Q: The target is a NIPSNAP domain-containing protein from Pseudomonadota: MIVEERIYDLRPNGAREFAQHFEREGIAIQRPVLGRLIGYFYTDIGPLNQVVHLWGYEDLEDRARRRAILLAMPEWQEYVRKNIQPLLVRMQNKILLPMSFSPPLPPLWQPEDEHARR

The starting design is a minibinder of 84 residues: MVIYHDFDDDMILFDVFDDNGELVAILAKESDGRIKVKGVGPDEEAQKVIDEILEIMEESKSPEEVYEKVMSNEKIRKFVVESI

Where do they meet?

A: The site includes a helical stretch of the target from L60 to A72, further helix and loop residues from W76 to L88, and strand residues such as R6, M91, Q92 and N93. It offers both charged side chains and nonpolar surface. All structures and binding changes here come from a computational model that scores predicted interfaces, and none is measured.

Q: Binder S83 hydrogen bonds to target R67 and, through its backbone, to R6. What does S to N at position 83 do?

A: The mutant scores about level with the start, so serine stays. Asparagine keeps both bonds and adds packing against target R67 and L71, with no evident benefit.

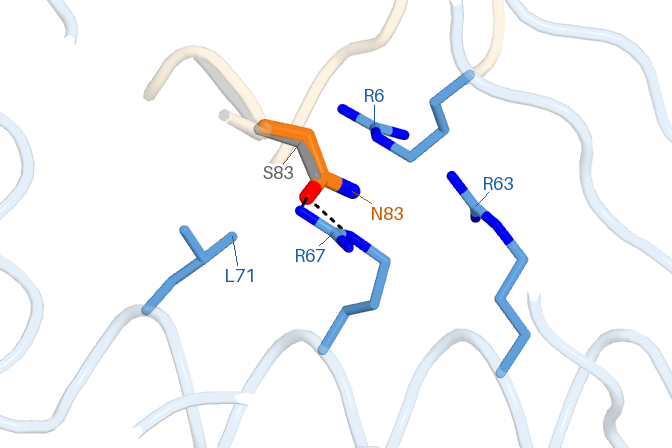
S to N at position 83, with the old side chain gray, the new one orange, and target R6, R63, R67 and L71 blue. Only one of the repeated predictions is pictured each time, with dashes for its possible hydrogen bonds; the description keeps to bonds found in a majority of the models.

Q: Next door, binder E82 lies on a strand against target M91. What about E to I at position 82?

A: Predicted affinity is essentially unchanged, and the mutation is not kept. Isoleucine also rests on M91, which suggests that this contact gains little from a more hydrophobic partner.

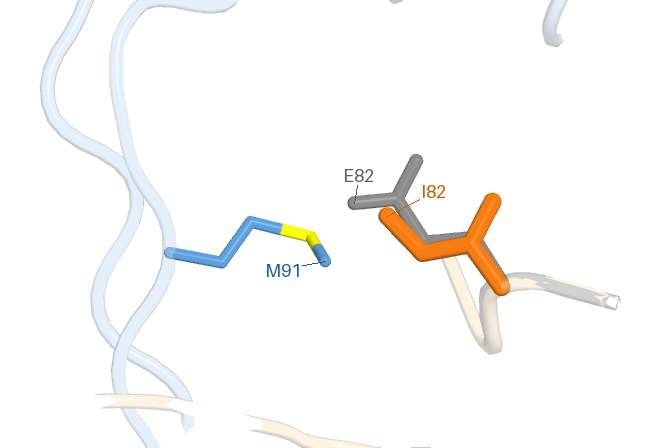
E to I at position 82, beside target M91.

Q: Y4, on the binder's first strand, covers target A68 and L71. How does Y to M at position 4 fare?

A: It is inferior by the score. Methionine touches target A64 and R67 as well as the original pair, but a flexible chain may cover this helix surface less snugly than a flat, rigid ring.

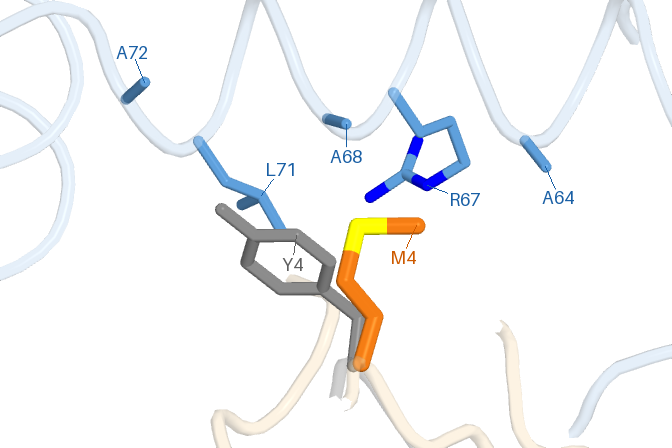
Y to M at position 4, with target A64, R67, A68, L71 and A72.

Q: D15, on the binder's second strand, forms a salt bridge with target R63 and touches A64. And D to E at position 15?

A: Predicted affinity is lower. Glutamate keeps the charge and both interactions, so the contacts alone don't explain the loss. Its extra methylene may be awkward to fit where aspartate already reaches.

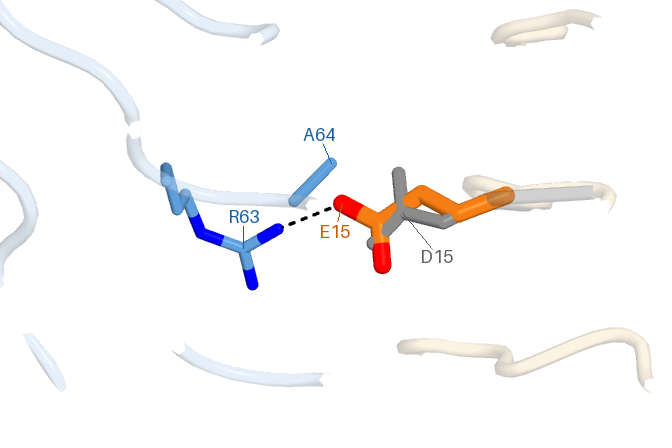
D to E at position 15, with target R63 and A64.

Q: Binder V40, in a loop, only grazes target E61 and R65. What comes of V to L at position 40?

A: The score hardly moves, and valine stays. Leucine makes no lasting contact with the target, so its added bulk seems to go unused.

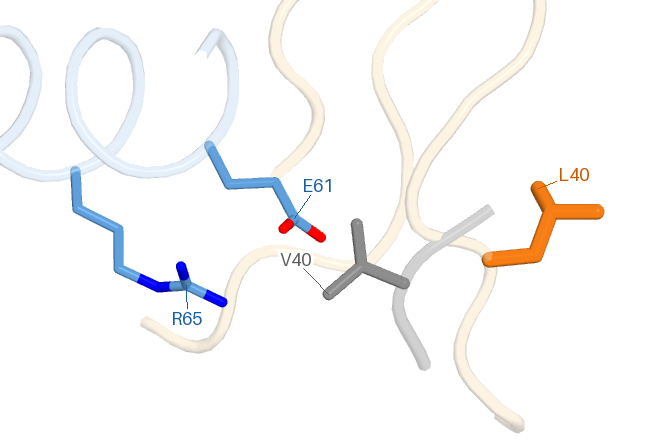
V to L at position 40, with target E61 and R65.

Q: M11, on the binder's second strand, leans on target N93. What happens with M to N at position 11?

A: This mutant scores below the start. Asparagine hydrogen bonds to the backbone of N93, but the methionine packing is gone, and binder F17 loses contact with target R65. The new bond probably doesn't repay those losses.

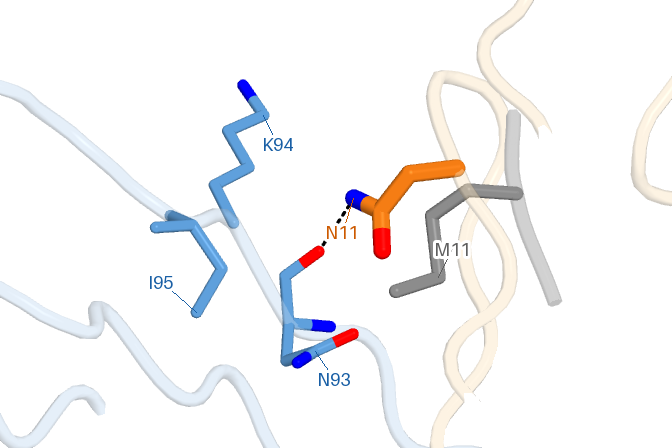
M to N at position 11, with target N93, K94 and I95.

Q: H5, on the binder's first strand, has no consistent contact with the target. What about H to Y at position 5?

A: Predicted affinity is higher, making this the best design so far, and Y5 is carried forward. Tyrosine has no consistent target contact either, so the contacts don't explain the gain. It may steady the strand bearing binder Y4 and D6, since tyrosine is well suited to sheets.

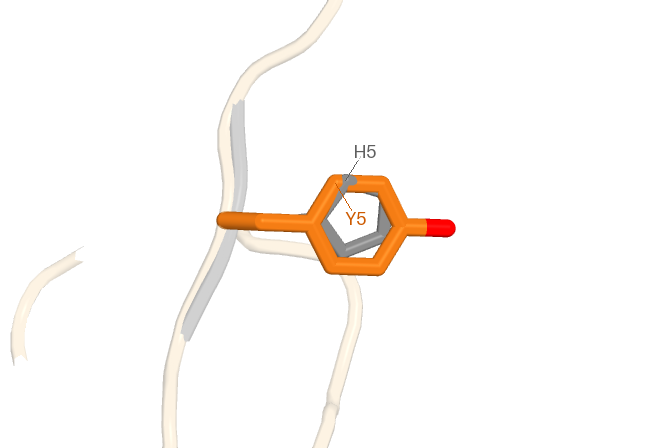
H to Y at position 5, with no target residue near enough to draw.

Q: With Y5 in place, binder E82 still lies against target M91. How does E to N at position 82 compare?

A: It roughly ties with the best design so far and is not kept. Asparagine only brushes target L71 and M91, while binder S83 gains a backbone hydrogen bond to target R67. With isoleucine also neutral, position 82 looks tolerant.

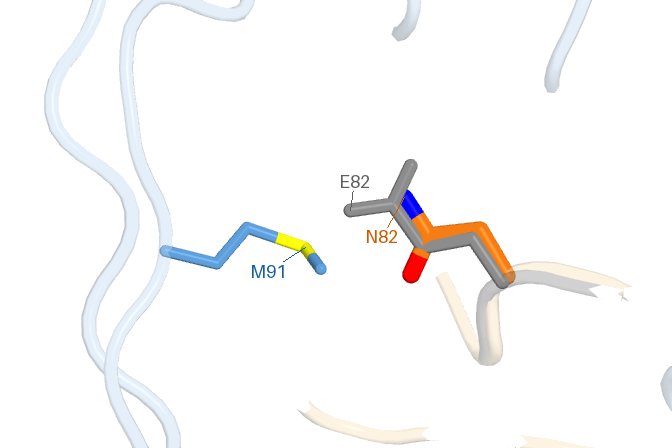
E to N at position 82, beside target M91.

Q: F79, in the binder's third helix, makes no lasting target contact. What does F to Y at position 79 change?

A: Very little by the score, so phenylalanine remains. The added hydroxyl finds no steady partner on the target.

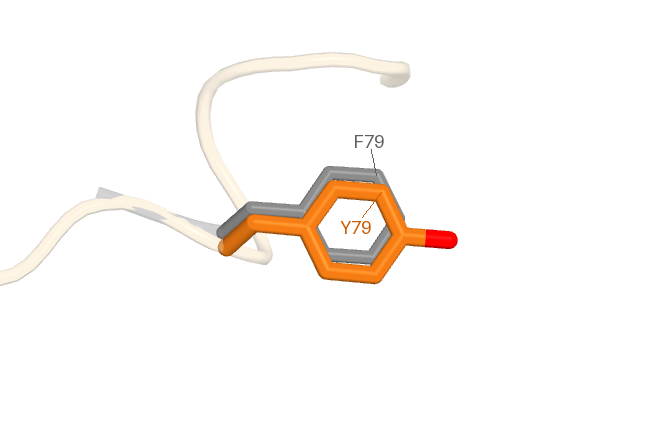
F to Y at position 79, with no target residue close enough to show.

Q: Binder L23, in a loop, now sits against target E61 and A64. What about L to I at position 23?

A: It scores below the best design so far. Isoleucine touches target R65 in place of those two. Branching closer to the backbone probably puts the same bulk where it fits less well.

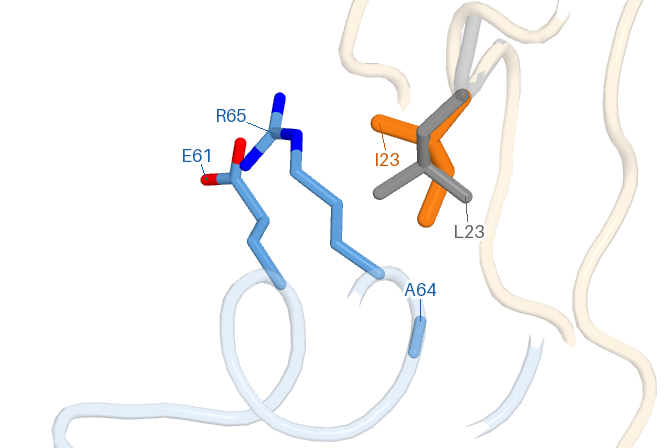
L to I at position 23, with target E61, A64 and R65.

Q: Back at binder D15, which pairs with target R63 and touches A64, what follows from D to H at position 15?

A: Predicted affinity is far lower. Histidine still meets A64, but the salt bridge disappears, as does the contact between binder F17 and target R65. Taken with glutamate's smaller loss, this suggests that both negative charge and short reach matter here.

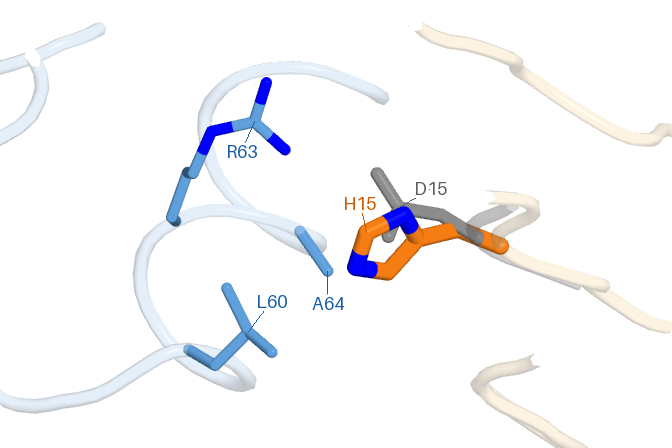
D to H at position 15, with target L60, R63 and A64.

Q: And L to G at position 23, where the binder's leucine rests on target E61 and A64?

A: That mutant is far inferior by the score. Glycine has no side chain to hold against the helix and may also loosen the loop. Removing the packing appears to cost more than shifting it with isoleucine.

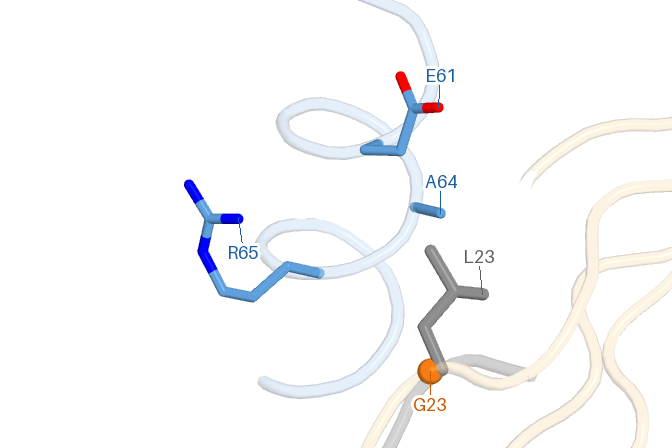
L to G at position 23, with target E61, A64 and R65.

Q: Binder S83 has its hydrogen bonds to target R6 and R67. How does S to E at position 83 do?

A: It scores below the best design so far. Glutamate keeps the backbone bond to R6, forms a salt bridge with R67 and lies against R67 and L71, but binder I84 loses its backbone hydrogen bond to target W76. Accommodating the new pair may pull the binder's tail out of place.

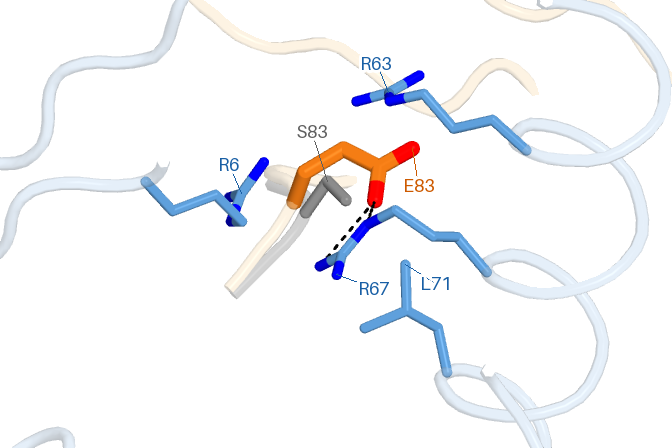
S to E at position 83, with target R6, R63, R67 and L71.

Q: Binder V40 still just skims target E61 and R65. What about V to I at position 40?

A: It is superior by the score, and I40 joins Y5 in the best design so far. Isoleucine settles against target E61, and binder L23 regains contact with target R65. Unlike leucine, it keeps valine's branching near the backbone, which may aim the extra carbon toward the helix.

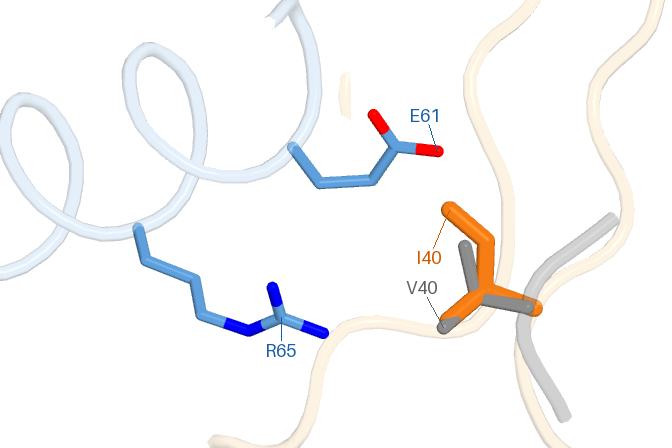
V to I at position 40, with target E61 and R65.

Q: L13, on the binder's second strand, makes only glancing contact with target R63. What does L to E at position 13 give?

A: It scores far below the best design so far. No reliable bound arrangement emerges, so there are no new contacts to interpret. One possibility is that another acid near binder D6 and D15 crowds like charges together; another is that leucine supports the local fold.

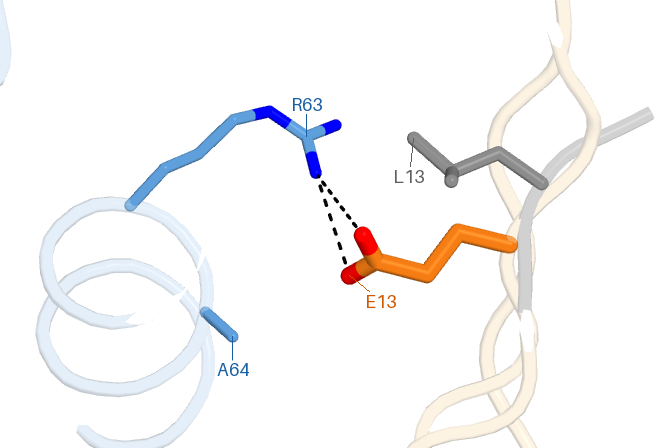
L to E at position 13, with target R63 and A64.

Q: Binder S83 still bonds to target R6 and R67. How does S to N at position 83 fare alongside Y5 and I40?

A: Predicted affinity is again about the same, and serine stays. Asparagine preserves both bonds and adds the same contacts with target R67 and L71, which seem to count for little in either setting.

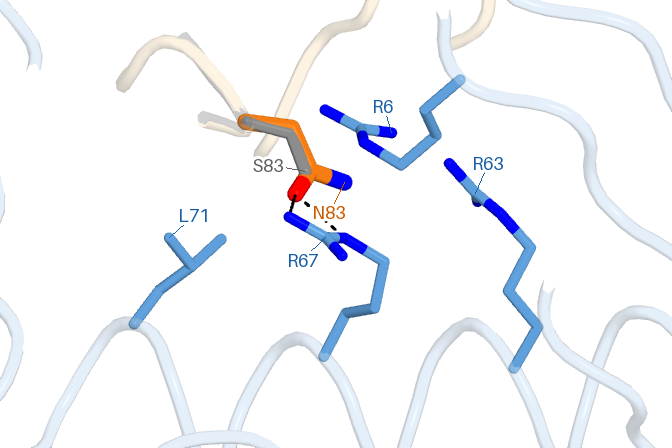
S to N at position 83, with target R6, R63, R67 and L71.

Q: E74, in the binder's third helix, has no regular partner on the target. What about E to P at position 74?

A: The mutant scores on a par with the best design so far and is not kept. Proline doesn't engage the target either. It often disrupts helices, but no such cost shows in this prediction.

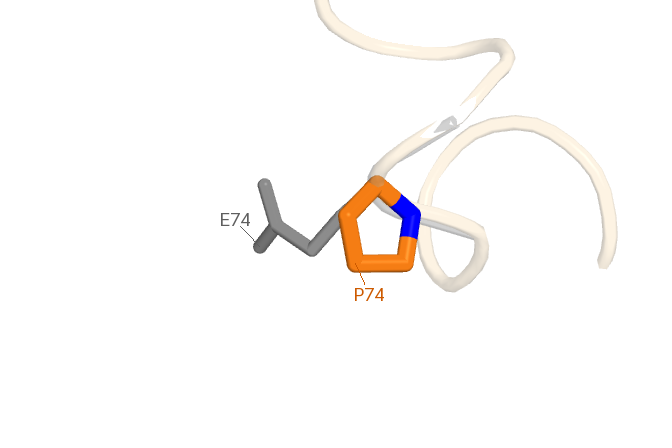
E to P at position 74, with no target residue near enough to draw.

Q: Which design is best overall?

A: The one combining H to Y at position 5 with V to I at position 40: MVIYYDFDDDMILFDVFDDNGELVAILAKESDGRIKVKGIGPDEEAQKVIDEILEIMEESKSPEEVYEKVMSNEKIRKFVVESI

Its predicted affinity is far higher than that of the start, and its interface is modelled with confidence.

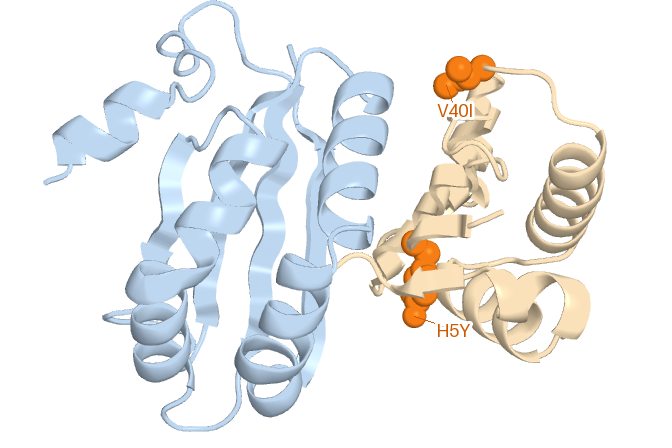
The final complex, with the target pale blue, the binder pale orange, and the changed side chains Y5 and I40 as orange spheres.

Q: What does this target want from a binder?

A: The predictions favor short acids facing target R63: binder D15 pairs with it, and D6, never varied here, bridges both R63 and R6 of the target. Along the target helix they favor well-fitted hydrophobic side chains, with an aromatic ring at binder position 4, leucine at 23 and isoleucine at 40. They also favor tyrosine at 5 and keeping leucine at 13, despite little or no direct contact.

Binder F17 and I26 add packing on that helix, D8 and M11 meet the target strand at N93, and the binder's terminal I84 nestles among target V80, L88 and M91. Of these, only M11 is tested by a mutation.

The predictions argue against lengthening or neutralizing binder D15, reshaping or removing the L23 side chain, replacing Y4 with methionine or M11 with asparagine, and placing glutamate at 13 or 83. A new hydrogen bond or salt bridge seems to be a poor trade when it disturbs the fit already there.